User: How can a nanobody grip a site where greasy aromatic rings sit among charged side chains and exposed backbone? The target is a DUF6508 domain-containing protein.

Target sequence: MRETEPNITDFDELLSYLPLLYASDFKPIRRWHGLKENDNLFCPHAEYEDIVIKFFETVARECWVDYVYSVKNVDKIIHDPQSIACATLGEIRALLTWCERGERFGDGHWGGVIEKGLVRNILLRLRELHPHGAQQDRR

Starting nanobody: EVQLVESGGGLVQPGGSLRLSCVGSGRFSNIYSMGWYRQAPGQEPEFLARIMLEGFTFYADSVKGRFTISRDLAKSTVYLQMDYLKPEDTAVYYCNAAFLETGEKAWGQGTQVTVSS

Co-folded model of the target and the binder:
Amino acid sequence: MRETEPNITDFDELLSYLPLLYASDFKPIRRWHGLKENDNLFCPHAEYEDIVIKFFETVARECWVDYVYSVKNVDKIIHDPQSIACATLGEIRALLTWCERGERFGDGHWGGVIEKGLVRNILLRLRELHPHGAQQDRR
Amino acid sequence: EVQLVESGGGLVQPGGSLRLSCVGSGRFSNIYSMGWYRQAPGQEPEFLARIMLEGFTFYADSVKGRFTISRDLAKSTVYLQMDYLKPEDTAVYYCNAAFLETGEKAWGQGTQVTVSS
Repeated sequence: MRETEPNITDFDELLSYLPLLYASDFKPIRRWHGLKENDNLFCPHAEYEDIVIKFFETVARECWVDYVYSVKNVDKIIHDPQSIACATLGEIRALLTWCERGERFGDGHWGGVIEKGLVRNILLRLRELHPHGAQQDRR
Repeated sequence: EVQLVESGGGLVQPGGSLRLSCVGSGRFSNIYSMGWYRQAPGQEPEFLARIMLEGFTFYADSVKGRFTISRDLAKSTVYLQMDYLKPEDTAVYYCNAAFLETGEKAWGQGTQVTVSS
């Protein structure tokens, strides 16, 4: 049994990042760091603004993580904003998990998915899926 | 051990173009993502572009519209097409790859690009 699904408070917390991450002058990467030659390796990494770090910590919570993570489902929808706009909650969790985990394989990935508008589109769809909105639609 | 080799660097005049290639030697069949970075002397390293297994691409603002990342998965090769080059683009350019199953990263030794009249 999966122990948690997102509740209203979880939705509200994650959605609170939408205006913060997409403020008109916001840049998610503060600066880039690299190793000096005395370490024998060139190893750059991104230093993110605190709000970006907090956002992806929230995405990594159990209620948002897709524990069955399906790359094929992400492939199907990740490049098409219209497909994201129609995504199910499960597909949104897979997309969020893809966004969070990508930093392990590509420095700057978190900044890229924010700046390309992928995170914006995911959060806009998540807002439509909000339990309060779904209850109103039933009436 | 996995190795990446960059090529295509050189001296070019402002406004010119170069195409960098990065070829993997050994077994690179499970590449998850490939990317390009650069560093000029005395400056911090700069992310330029990345292409993911799904073909999703990312670009730094400083190069959007001028640089294009692409790949040939059959040849384990990533390319960086650089157009409208400026003196500020002068740097050593590095490629990197990350692998799906291990998360291991490989880095090239770098190729020099010099933009000068």

Advisor: It has to cover the nonpolar patches without leaving buried polar groups unpaired. All structures and binding changes here are computed, not measured. Numbering runs sequentially along each chain, not by an antibody scheme.

User: Judge the E54F+T57E+G103E variant: does predicted binding drop?

Advisor: No, it climbs, and this becomes the working design. In CDR2, F54 gives up glutamate's hydrogen bond to target W98 but lies against target V71, D75 and H79, plausibly relieving repulsion from D75. E57 keeps a backbone hydrogen bond to target K116, and E103 in CDR3 adds a salt bridge to target R104. Their contributions can't be separated.

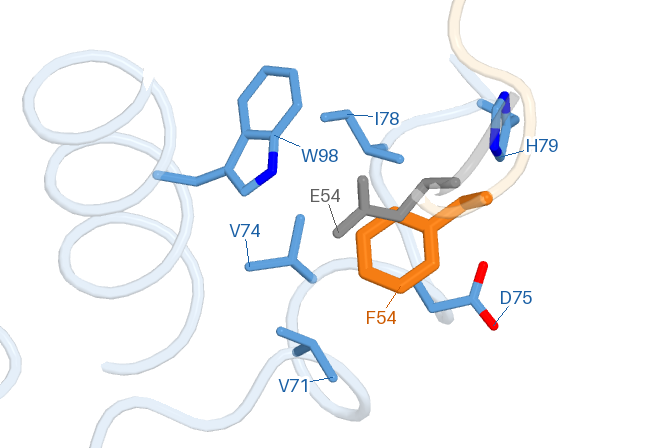
E54F, with the old side chain gray and the new one orange, among blue target residues including V71, D75 and W98. These views use one predicted model apiece and draw its polar contacts as dashes; the description keeps to bonds found in a majority of the models.

User: Which direction does modelled affinity move with F56Y+L100E?

Advisor: Upward, so both carry forward. Y56 in CDR2 keeps phenylalanine's target neighbours I78, H79, W98, K116 and L118, a partly polar setting that may suit a hydroxyl. Binder position 100 only grazes target F105 either way.

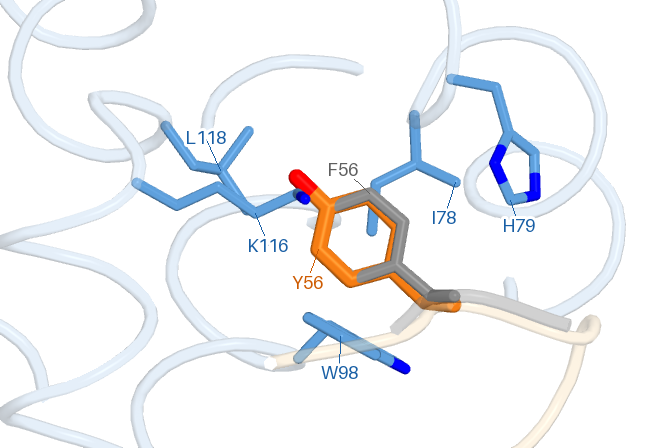
F56Y beside target I78, H79, W98, K116 and L118.

User: Is S33G+Y56W predicted to be a stronger binder?

Advisor: No, a far weaker one, with no reliable bound structure to inspect. S33 in CDR1 normally hydrogen-bonds to the backbone of target F105. Glycine might loosen that loop, or tryptophan might crowd its site.

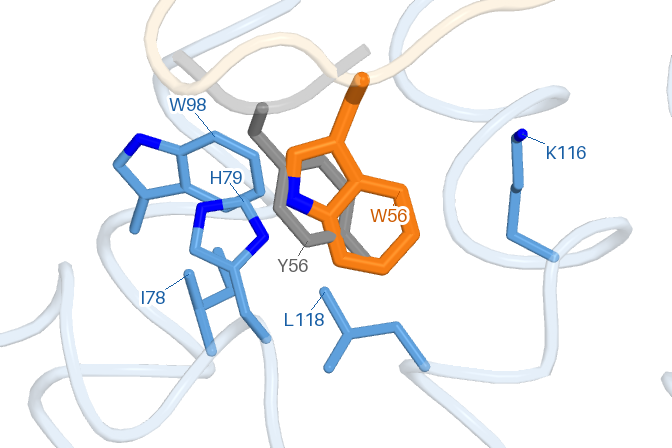
Y56W with target I78, H79, W98 and K116.

User: Does Y32R+K105T improve predicted recognition of the target?

Advisor: No, recognition worsens sharply. R32 in CDR1 still touches target F105 but lacks tyrosine's hydrogen bond to target Y69. In CDR3, threonine loses lysine's contact with target F105 and its salt bridge to target D107, probably a costly loss.

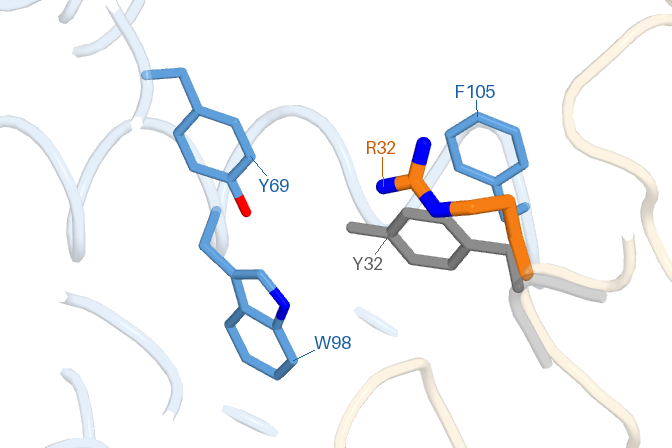
Y32R near target Y69, W98 and F105.

User: Judge R50G+F54I: does computed binding drop?

Advisor: Yes, steeply. Glycine removes the CDR2 arginine that rests on target G106 and hydrogen-bonds to the backbone of target D107. I54 still meets target D75 and W98, but loses V71, V74 and the backbone bond to H79. Either loss could matter.

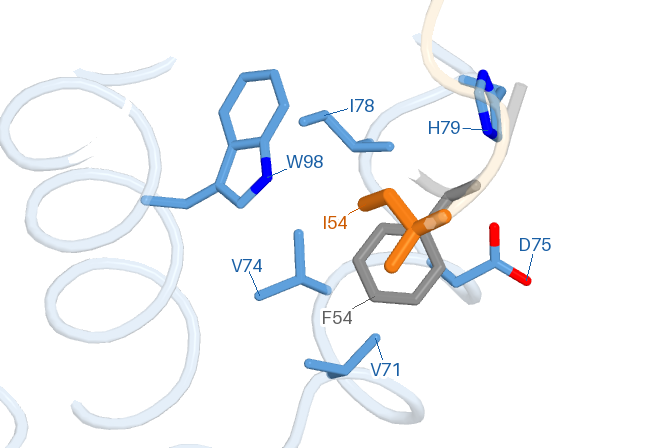
F54I among target V71, V74, D75 and W98.

User: Which way does predicted affinity move with Y32A+A98R?

Advisor: Far downward. R98 in CDR3 gains a salt bridge to target D107, but A32 cannot bond to target Y69, and binder K105 slips off target F105. Arginine may intrude where lysine already serves.

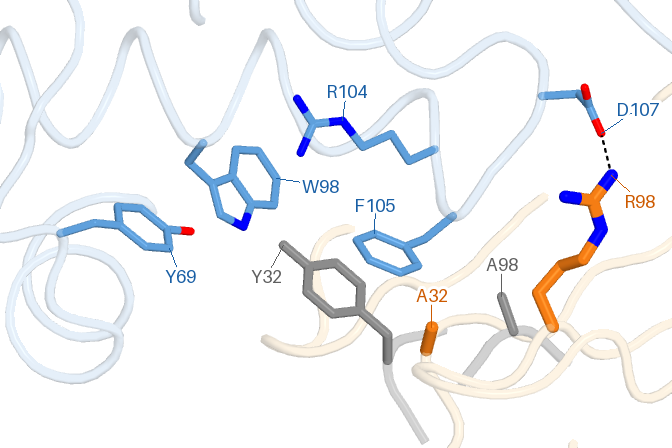
A98R and Y32A with target Y69, F105 and D107.

User: Is M52Y+Y56H expected to bind more strongly?

Advisor: No, much more weakly, despite new hydrogen bonds to target H109 and H79. In CDR2, Y52 loses methionine's contact with target W98 and G102, while H56 loses target I78, W98 and L118. Binder F54 leaves that tryptophan too. The polar gains apparently cannot repay the lost nonpolar cover.

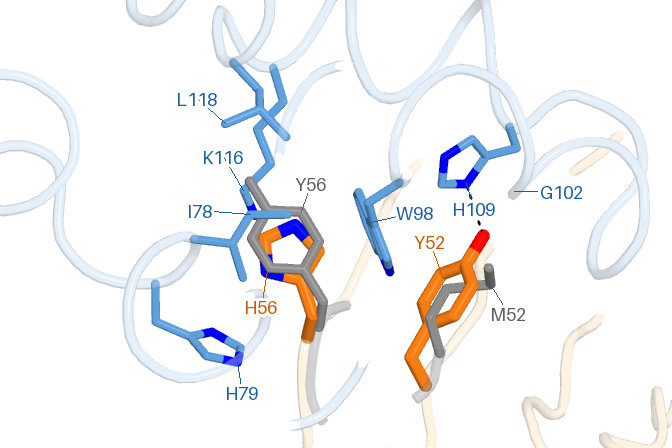
Y56H and M52Y around target H79, W98 and H109.

User: Does F54D+Y56F confer better modelled recognition?

Advisor: No, recognition worsens. D54 gives up the ring's hydrophobic contacts and puts a negative charge near target D75, which probably repels it. F56 keeps most of tyrosine's neighbours but loses target I78.

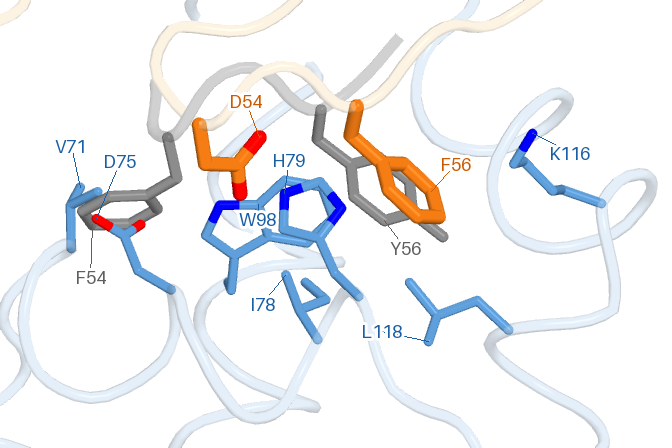
Y56F and F54D near target D75, I78 and W98.

User: Judge L53G+F54R+G55V: does predicted binding fall?

Advisor: Yes, it falls. Within CDR2, V55 settles against target H79, but G53 loses leucine's faint contacts and R54 finds no stable partner. Opposite charge to target D75 seems a poor substitute for a ring that fits.

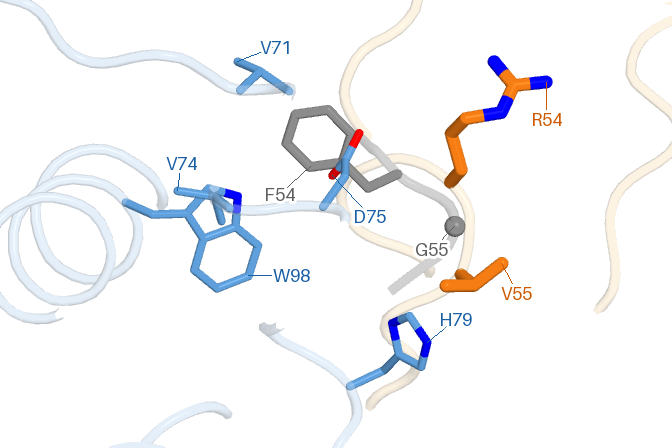
F54R and G55V with target V71, D75 and H79.

User: Where does computed affinity go with Y32H+Y56E?

Advisor: Downward. E56 forms a salt bridge with target K116 and a hydrogen bond with target H79, but leaves target L118. H32 loses the bond to target Y69, and the binder's framework Y37 loses its bond to the backbone of target D107. Those losses may outweigh the new pairings.

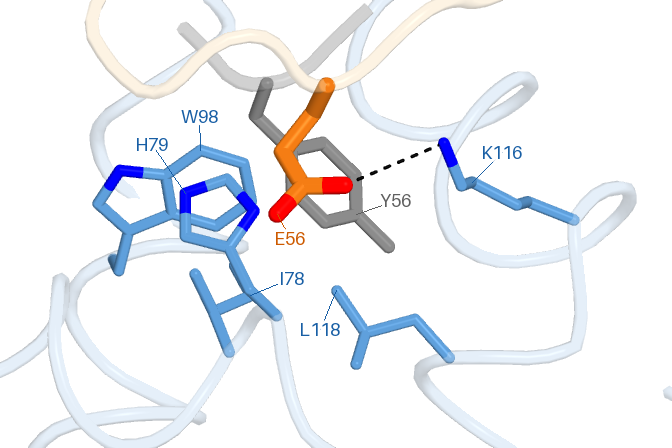
Y56E beside target H79, K116 and L118.

User: Is F54T+G55D+Y56F a stronger binder in the predictions?

Advisor: No, it's weaker. T54 keeps the backbone bond to target H79 but loses target V71, V74 and W98, suggesting it is too small. Contacts at binder positions 55 and 56 hardly change.

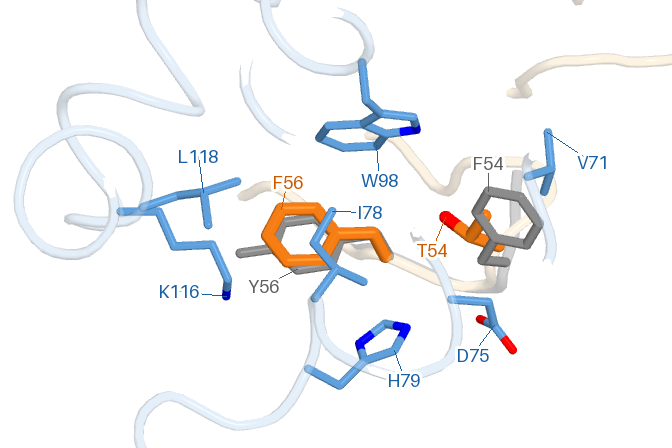
Y56F and F54T among target V71, D75, H79 and W98.

User: Does G55N+F58N improve predicted recognition?

Advisor: Yes, it improves, and both CDR2 mutations join the working design. N55 only brushes target H79, as glycine does. N58 keeps target G112 but sheds the ring's contacts with W98, H109, V113 and K116, while binder Y56 picks up target V113. The contacts don't readily explain the gain.

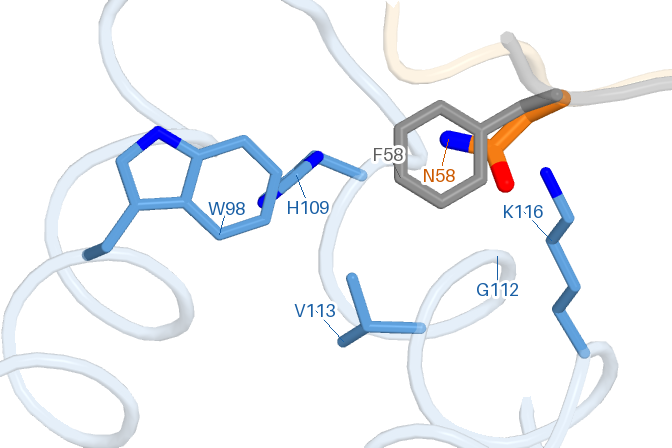
F58N near target W98, H109, G112 and V113.

User: Judge Y32R+Y56F: does modelled binding drop?

Advisor: Yes, it drops. R32 still rests on target F105. F56 shifts from target I78 and L118 toward H109 and G112, so tyrosine's hydroxyl may help position the ring, though the arginine could also be responsible.

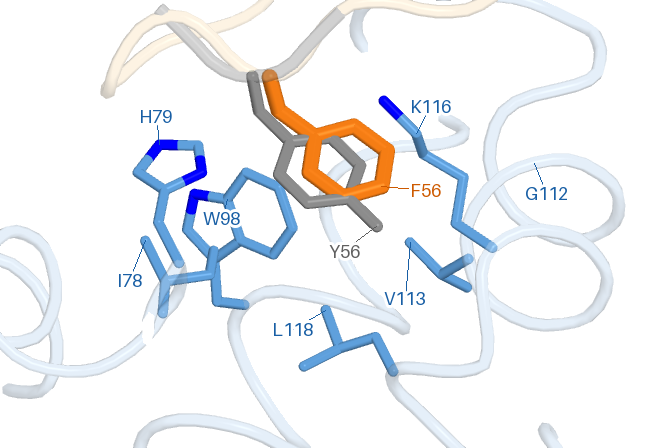
Y56F with target I78, W98, G112 and L118.

User: Which direction does expected affinity take with Y32L+F54Y?

Advisor: Downward. Both new side chains keep their predecessors' target partners, while binder E103 loses touch with target F105. The contacts offer little further explanation.

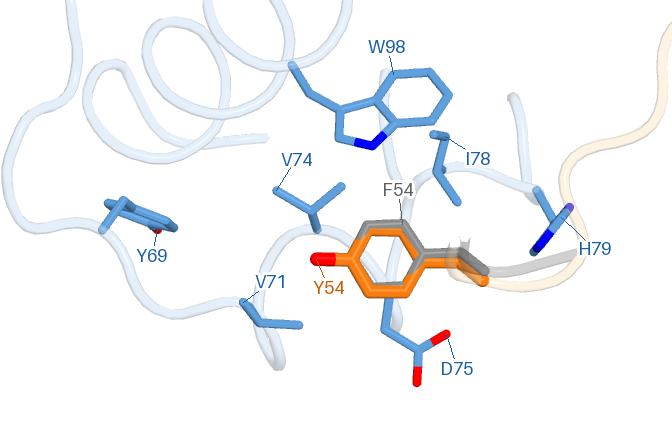
F54Y among target V71, V74, D75 and W98.

User: Is M34A+F99V predicted to bind more strongly?

Advisor: Yes, more strongly, and both are kept. Position 34 in CDR1 has no lasting target contact, and position 99 in CDR3 only skims target F105, before and after. The effect may be indirect: binder S33 now nestles against target F105, and binder R50 gains a hydrogen bond to the backbone of target G108.

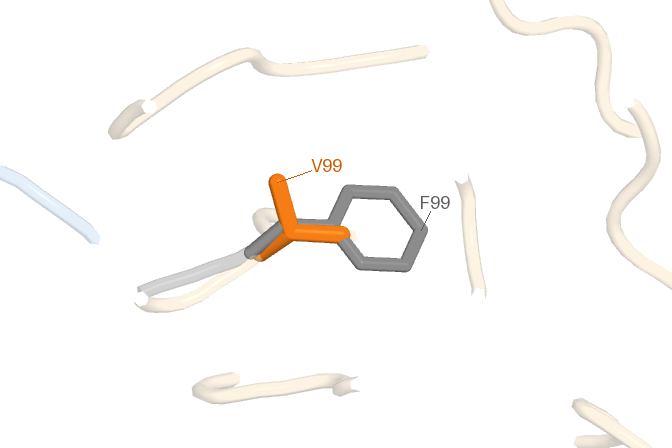
F99V, with no target residue close enough to draw.

User: Which design comes out best overall?

Advisor: The one carrying M34A+E54F+G55N+F56Y+T57E+F58N+F99V+L100E+G103E. It is predicted to bind far better than the start, with a confidently modelled interface.

Final sequence: EVQLVESGGGLVQPGGSLRLSCVGSGRFSNIYSAGWYRQAPGQEPEFLARIMLFNYENYADSVKGRFTISRDLAKSTVYLQMDYLKPEDTAVYYCNAAVEETEEKAWGQGTQVTVSS

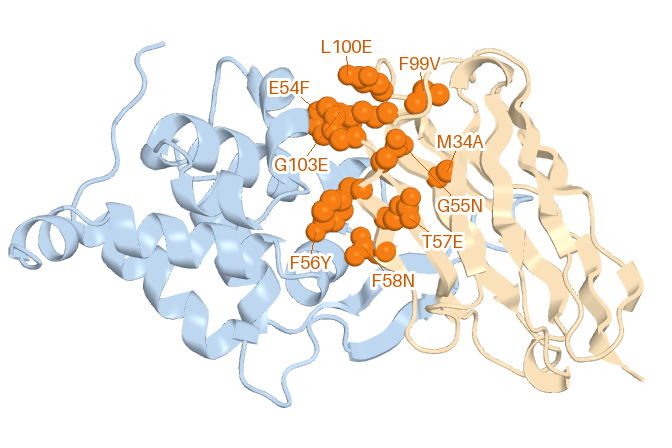
The whole final complex, target pale blue and binder pale orange, with side chains that differ from the start as orange spheres.

User: What does this target want from a binder?

Advisor: The predictions favor hydrophobic cover around target W98, supplied by binder M52, F54 and Y56. Phenylalanine fares best at 54 and tyrosine at 56, while 58 can be small and polar, with asparagine bonding to the backbone of target G112.

Around target F105, they favor binder Y32, S33, a small A98, and the longer E103 and K105, with that lysine pairing with target D107. Binder R50 donates hydrogen bonds to the same loop's backbone. The binder's framework aromatics Y37, F47, Y94 and W107 cover the target's W32, F42 and P44 patch, though no variant tests them.

The predictions disfavor charged or smaller side chains at binder positions 54 and 56, replacing Y32, removing R50 or K105, and trading nonpolar contact for an extra polar bond. Because every variant combines mutations, these preferences for individual residues remain inferences.